# Redesigning a nanobody against a GIY-YIG domain protein

The target is a GIY-YIG domain-containing protein from Aetokthonos hydrillicola.

Target sequence: MYNNLSFSYVPFQTPSGNRYTYIAYLITPFTGFSHAAGNYMFAYKLPYGQWQVLYVGQTNDFAARFSNHHKLNSAIKKGATHILVRVNDNEIARKLEEFEMIAWLTPELNELLKYY

Starting nanobody, numbered sequentially along the chain: QVQLVESGGGSVQAGGSLRLSCAASGYTSSIYVMGWFRQAPGKEREGVAALATEGGRTYYADSVKGRFTVSLDNAKNTVYLQMNSLKPEDTALYYCAALAYDDDSDDDDDKKMYWGQGTQVTVSA

A model of the two together, with the target as the first chain:
Amino acid sequence: MYNNLSFSYVPFQTPSGNRYTYIAYLITPFTGFSHAAGNYMFAYKLPYGQWQVLYVGQTNDFAARFSNHHKLNSAIKKGATHILVRVNDNEIARKLEEFEMIAWLTPELNELLKYY
Amino acid sequence: QVQLVESGGGSVQAGGSLRLSCAASGYTSSIYVMGWFRQAPGKEREGVAALATEGGRTYYADSVKGRFTVSLDNAKNTVYLQMNSLKPEDTALYYCAALAYDDDSDDDDDKKMYWGQGTQVTVSA
């Protein structure tokens, strides 16, 4: 099942100079993920190889997280076609990456509060 | 709900130092990352420095490594940015930000990113 998935590499270079390469998988009824830990995004493809990112997260278990993720359903309704993933076992590194990517990409489905 | 208040901005000559402070108040136990971003006129907002509140691991932009130090006083829920050897290109509006788990969410994937109002840093040649 997993060995038949098509994928593509999606490079991100943040304004601070960090580089992260994600793997984009098409969302289908048969798409499944391993129990690996990492960072992820829900997105759809734009012209000229660009991407619209709708949600940014991290998890210690992709398979468990995507089986019951409320933001995934919201993202699909907003036009998401792919899940982008980057494996990383280091929990603290995942949280710092998540922080930078949310701040940079301002995804519609991550709640961003400028003032209280 | 979390409120962030920055302080310590101002004007300084090149080669000088400033220390920025960002005090967090409200439901601060849910914060797991705090850090600093900056935006100069006509430029994209960029990450400057950040730390995880657990474990103390830090991150720095390449342009500030060796000159800036981020630190956290857990007792005061305050993150600091010590800026040394300042350059005119460090001139920007500096924002504190915090990433927190949502304390009202039915979904444990809900996270909130809070921003301060910003504090201006101006470095003269």

All structures and outcomes here are computed predictions, and none has been measured in an experiment.

Round 1. In the D107N variant, the binder's predicted hold on the target is about unchanged. In CDR3, Asn107 touches and hydrogen bonds to the target's His70 just as aspartate does, suggesting that this contact needs no negative charge. The starting design remains the running best.

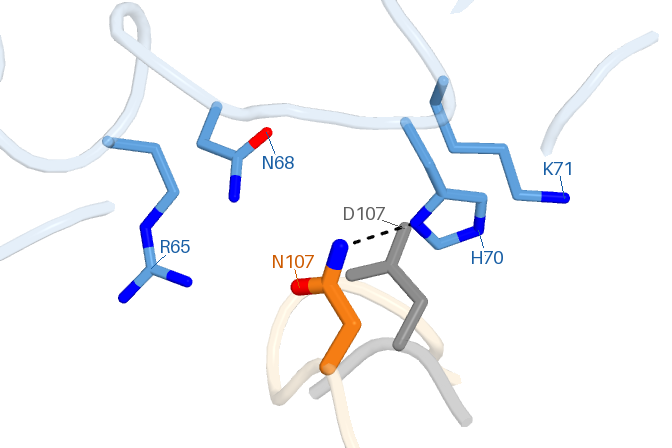
D107N near the target's Arg65 and His70, with the old side chain gray, the new one orange and target residues blue. In every panel, a dashed line is a polar contact in that particular model; the text counts only contacts that most of the models share.

Round 2. The model says Y32F with K112E weakens the interface. In CDR1, Phe32 still rests against the target's Lys95 but lacks the hydroxyl that bonds to Glu98. In CDR3, Glu112 gives up lysine's packing on the target's Glu111 and Leu113 and puts like charges close together. Either substitution could be responsible, and neither is kept.

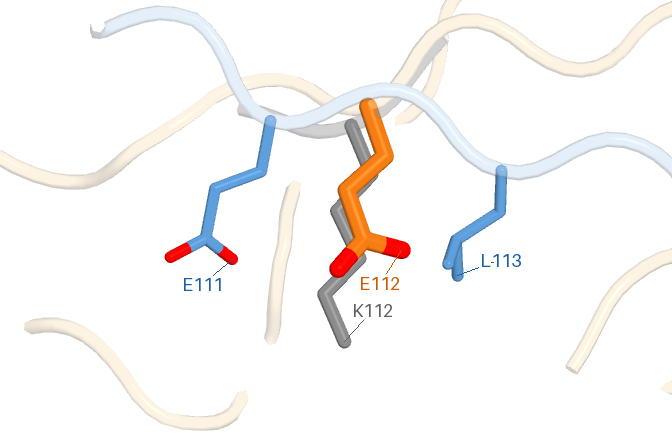
K112E beside the target's Glu111 and Leu113.

Round 3. If R57K and Y114D are introduced, binding is expected to weaken sharply. In the running best, CDR2's Arg57 lies against the target's Ile92 and Leu96, and CDR3's Tyr114 against its Leu113. The variant cannot be placed reliably and is dropped. Aspartate may be a poor neighbor for leucine, but there are no new contacts to confirm it.

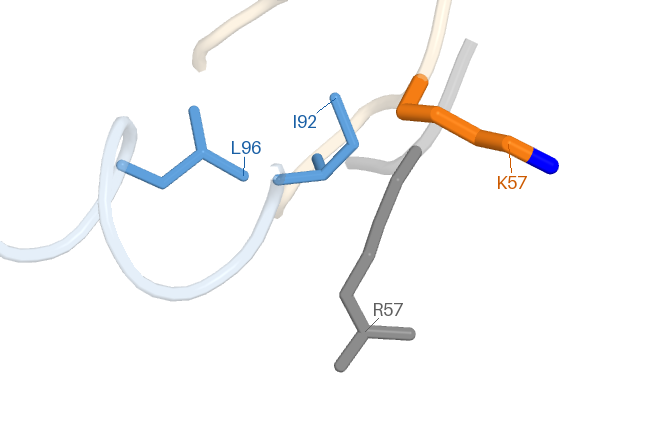
R57K with the target's Ile92 and Leu96.

Round 4. There is reason to expect that D107Q with M113K makes binding much weaker. The binder's Asp107 originally bonds to the target's His70, while CDR3's Met113 nestles among the target's Phe99, Ile102, Ala103 and Leu112. Burying a charge in that hydrophobic pocket is plausibly costly, though no trustworthy complex emerges to show it. Both substitutions are discarded.

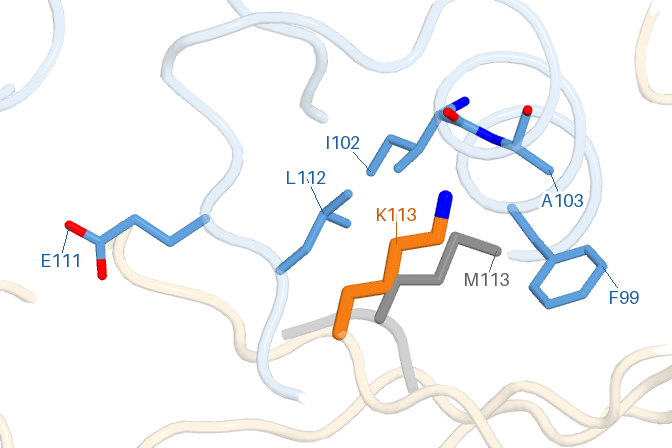
M113K with the target's Phe99, Ile102, Ala103 and Leu112.

Round 5. With R57N and D110T, the binder's modelled hold stays about the same. Asn57 reaches the target's Ile92 but no longer Leu96, while the binder's Ala52 picks up Ile92, perhaps compensating. CDR3's Asp110 only grazes the target's Lys71, so little seems lost when threonine finds no lasting partner. The running best stands.

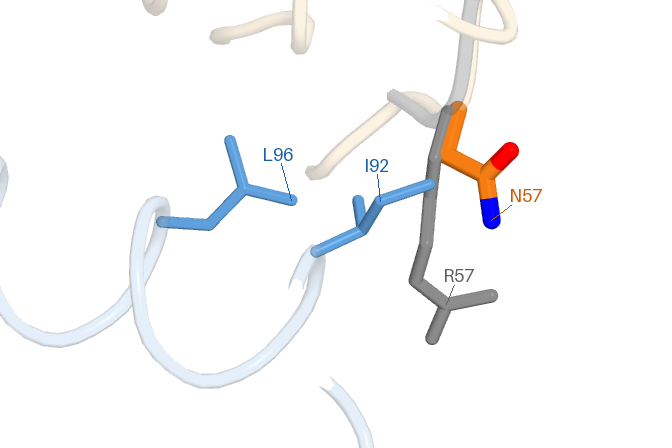
R57N next to the target's Ile92 and Leu96.

Round 6. The model says G55S with D109I weakens the interface. CDR2's Ser55 makes fuller contact with the target's Ile92 than glycine does. CDR3's Ile109 still touches the target's Arg65 and His69, but loses aspartate's salt bridge to the former and hydrogen bond to the latter. Those losses may outweigh the added packing, and the pair is dropped.

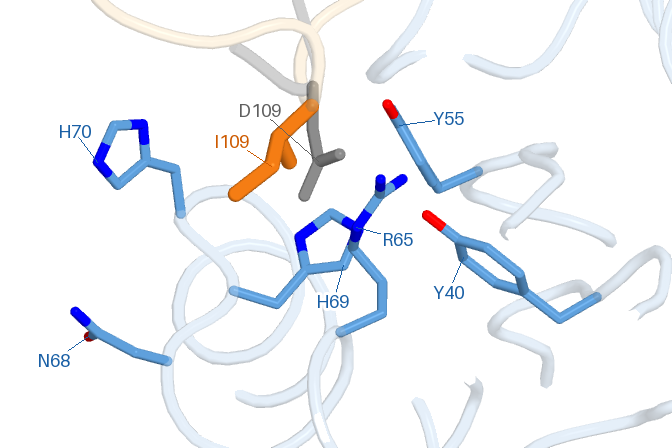
D109I among the target's Tyr55, Arg65 and His69.

Round 7. If K111N is introduced, binding is predicted to improve. CDR3's Lys111 forms a salt bridge with the target's Glu98 but sits near its positive Arg65. Neutral Asn111 instead hydrogen bonds to the target's Glu98, Asn110 and Val56 backbone. This network apparently more than repays the salt bridge and the contacts that the binder's Asp109 loses with the target's Tyr55 and His69. The variant becomes the running best.

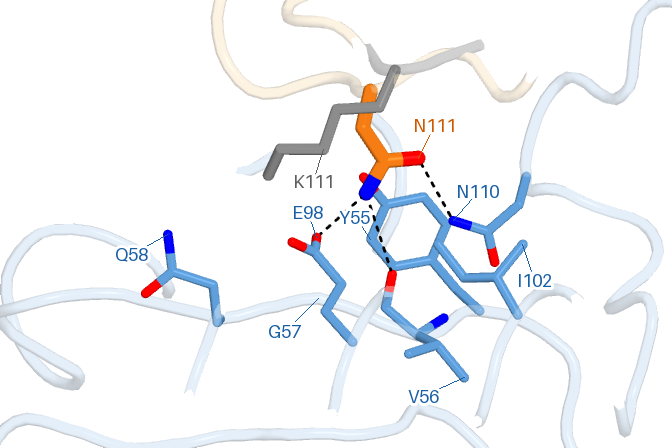
K111N with the target's Val56, Glu98 and Asn110.

Round 8. There is reason to expect that V33I with Y59M makes binding weaker. CDR1's Ile33 keeps valine's contacts with the target's Lys95, Leu96 and Phe99. CDR2's Met59 trades tyrosine's hydrogen bonds to the target's Ser16, Asn18 and Glu100 for packing on Leu96 and Glu100. That trade is the likelier cause, and neither substitution is kept.

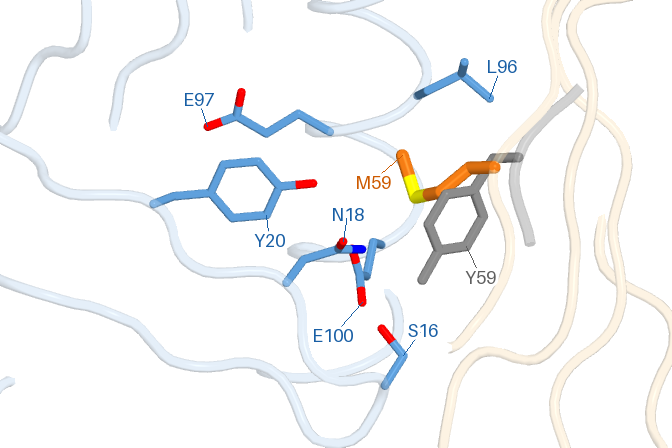
Y59M near the target's Ser16, Asn18, Leu96 and Glu100.

Round 9. In the variant with A98V and L99S, the binder's computed hold is weaker. CDR3 position 98 only brushes the target's Phe99 either way. The binder's Leu99, however, leans on the target's helix at Glu98, Phe99 and Ile102, which small, polar serine scarcely reaches. The lost packing probably explains the result, and the running best stays.

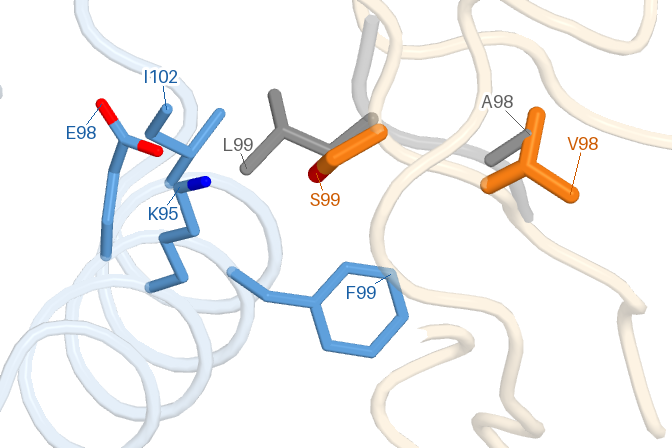
L99S and A98V by the target's Glu98, Phe99 and Ile102.

Round 10. The model says R57L with M113F strengthens the interface. Leu57 touches the target's Ile92 and Leu96, where arginine by now reaches only Ile92. Phe113 keeps methionine's pocket contacts and backbone hydrogen bonds to the target's Glu111 and Leu113, and its ring may fill the space better. Both join the running best, though their contributions cannot be separated.

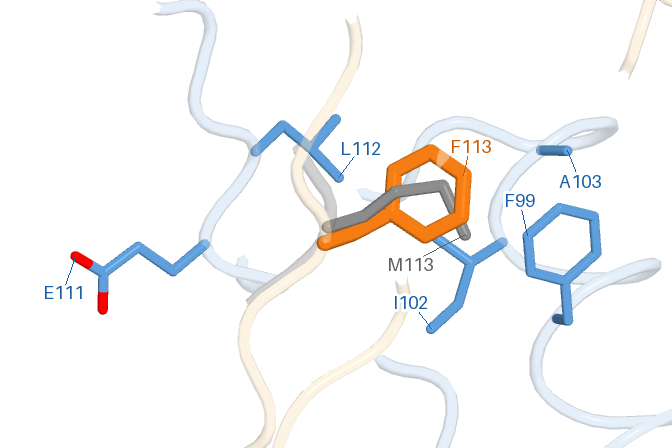
M113F among the target's Phe99, Ile102, Ala103 and Leu112.

Round 11. If A52I and D107T are introduced, binding is expected to weaken. CDR2's Ile52 presses on the target's Ile92 and Leu96, which alanine merely skims, but Thr107 lets go of the target's His70. The binder's framework Arg45 also loses its bonds to the target's backbone at Ala103 and Trp104, so the extra bulk may shift the fit. Neither substitution is kept.

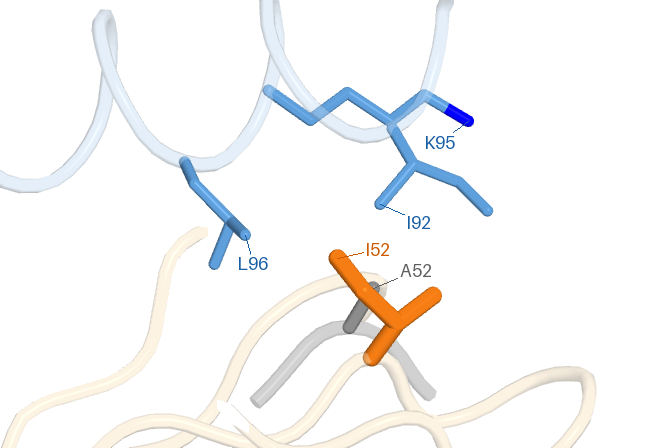
A52I beside the target's Ile92, Lys95 and Leu96.

Round 12. There is reason to expect that K112E leaves binding about the same. Glu112 preserves lysine's packing on the target's Glu111 and Leu113 despite the like charge nearby. This points toward Y32F as the trouble in round 2, although the surrounding design has since changed. The running best keeps its lysine.

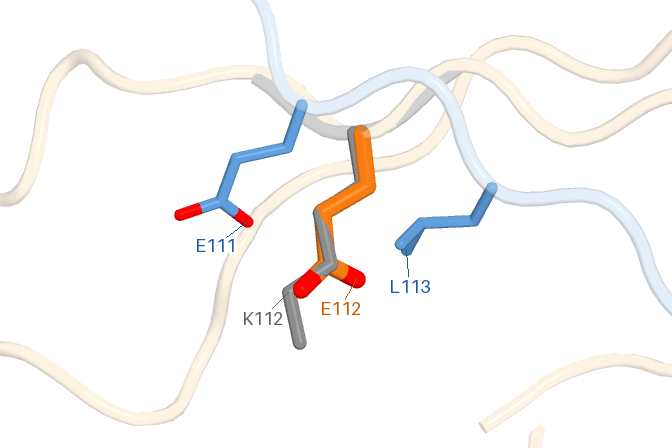
K112E with the target's Glu111 and Leu113.

Round 13. With Y101F and F113L, the binder's predicted hold is far weaker. CDR3's Phe101 cannot make tyrosine's hydrogen bond to the target's Lys95. Leucine at binder position 113 keeps phenylalanine's partners but may fill the pocket less well, and the binder's Arg45 loses its bonds to the target's Trp104 and Thr106. Either substitution could contribute, and both are dropped.

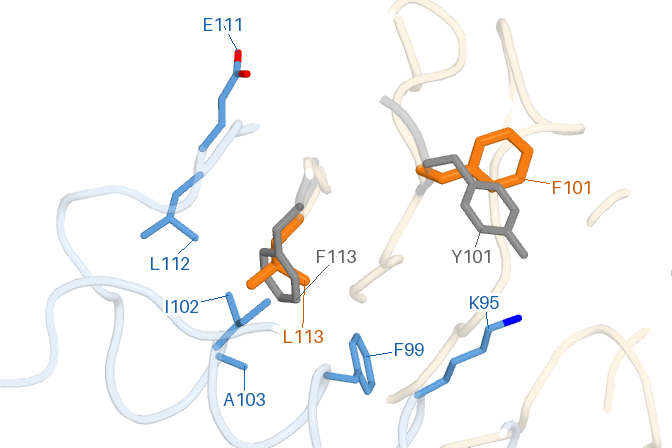
F113L and Y101F with the target's Lys95, Phe99, Ile102 and Leu112.

Round 14. The model says A97G with Y114R leaves the interface about as strong. CDR3's Gly97 loses most of alanine's contact with the target's Phe99. Arg114 keeps tyrosine's contact with the target's Leu113 but not Tyr115, which the binder's Gln117 picks up. A new bond from the binder's Gly47 backbone to the target's Ser16 may also compensate. The running best is unchanged.

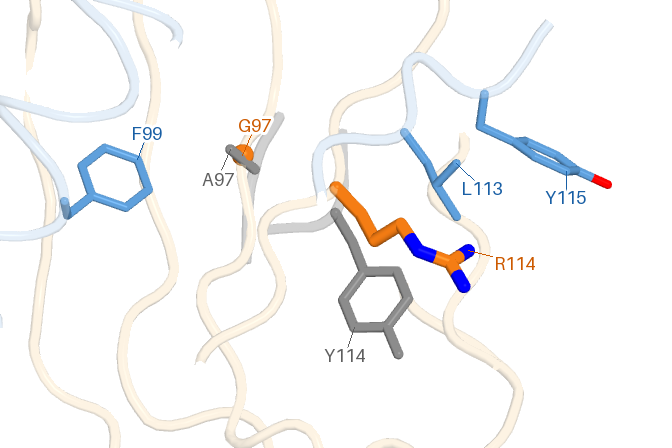
Y114R and A97G near the target's Phe99, Leu113 and Tyr115.

Round 15. If T58S and S105D are introduced, binding is predicted to improve. CDR2 position 58 only grazes the target's Leu96 before and after, and CDR3 position 105 has no consistent partner in either form. The contacts do not explain the gain, but both substitutions enter the running best.

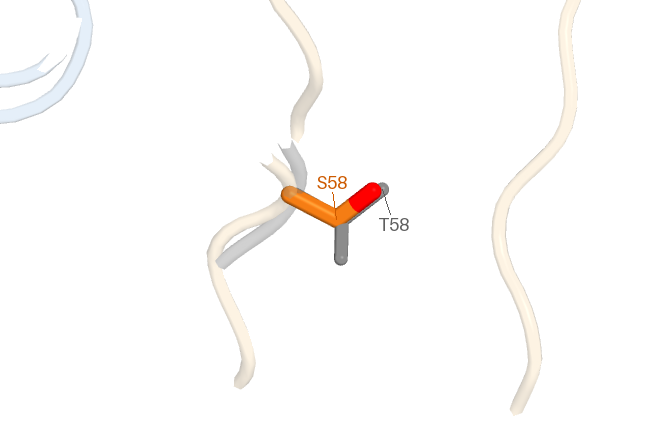
T58S, with no target residue close enough to be drawn.

Round 16. There is reason to expect that F113Y makes binding weaker. Tyr113 retains phenylalanine's pocket contacts and backbone bonds, so its added hydroxyl may sit poorly among nonpolar neighbors. The binder's Asp110 also loses a hydrogen bond to the target's His70. Phenylalanine stays.

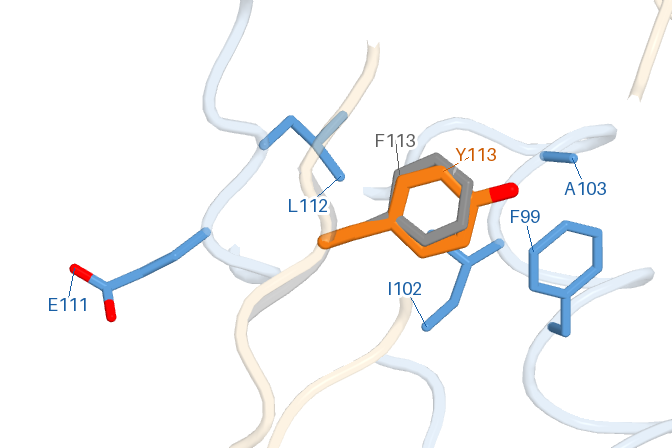
F113Y amid the target's Phe99, Ile102, Ala103 and Leu112.

Round 17. In the N111K variant, the binder's modelled hold is weaker. Lysine regains its salt bridge with the target's Glu98 and bonds to the Gln58 backbone, but forfeits asparagine's bonds to Val56 and Asn110. The binder's Asp110 also loses a salt bridge with the target's Arg65. As in round 7, the short, neutral amide seems the better fit, and it stays.

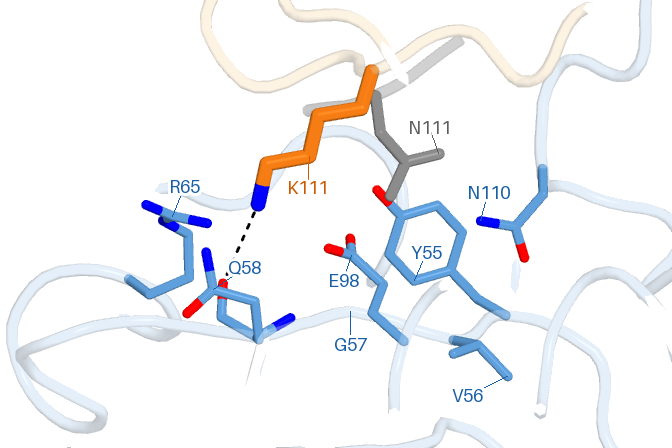
N111K with the target's Val56, Gln58, Arg65, Glu98 and Asn110.

The best design overall comes from round 15. It carries R57L, T58S, S105D, K111N and M113F, has a confidently modelled interface, and is predicted to bind far better than the starting nanobody.

Final sequence: QVQLVESGGGSVQAGGSLRLSCAASGYTSSIYVMGWFRQAPGKEREGVAALATEGGLSYYADSVKGRFTVSLDNAKNTVYLQMNSLKPEDTALYYCAALAYDDDDDDDDDNKFYWGQGTQVTVSA

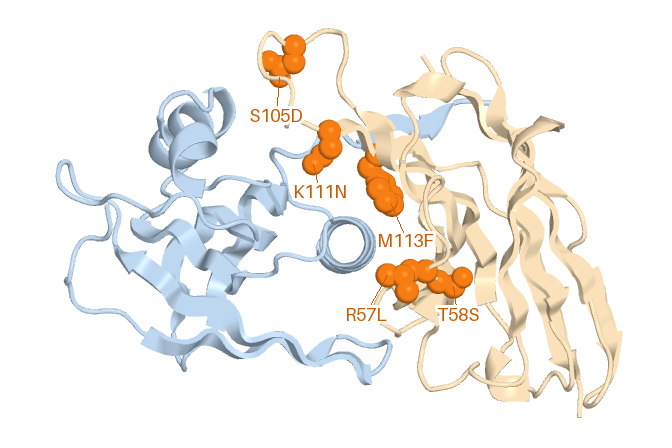
The whole final complex, with the target pale blue, the binder pale orange and the side chains that differ from the start as orange spheres.

So what does this target want? The predictions favor hydrophobic side chains against its helical surface from Ile92 to Ala103. On the binder, that means phenylalanine at 113, leucine at 99 and probably leucine at 57. Position 113 also pairs its backbone with the target's strand, and even an added hydroxyl on its ring is disfavored.

Around that core, the predictions favor well-placed polar groups, most clearly asparagine rather than lysine at binder position 111. Paired substitutions suggest, less firmly, keeping the binder's Tyr32, Tyr59 and Tyr101 for their hydrogen bonds, and its acidic CDR3 residues facing the target's Arg65. Binder positions 97, 112 and 114 tolerate some change. The likely things to avoid are a charge at 113, aspartate at 114, a small polar residue at 99, and swapping hydrogen bonds or salt bridges for packing alone.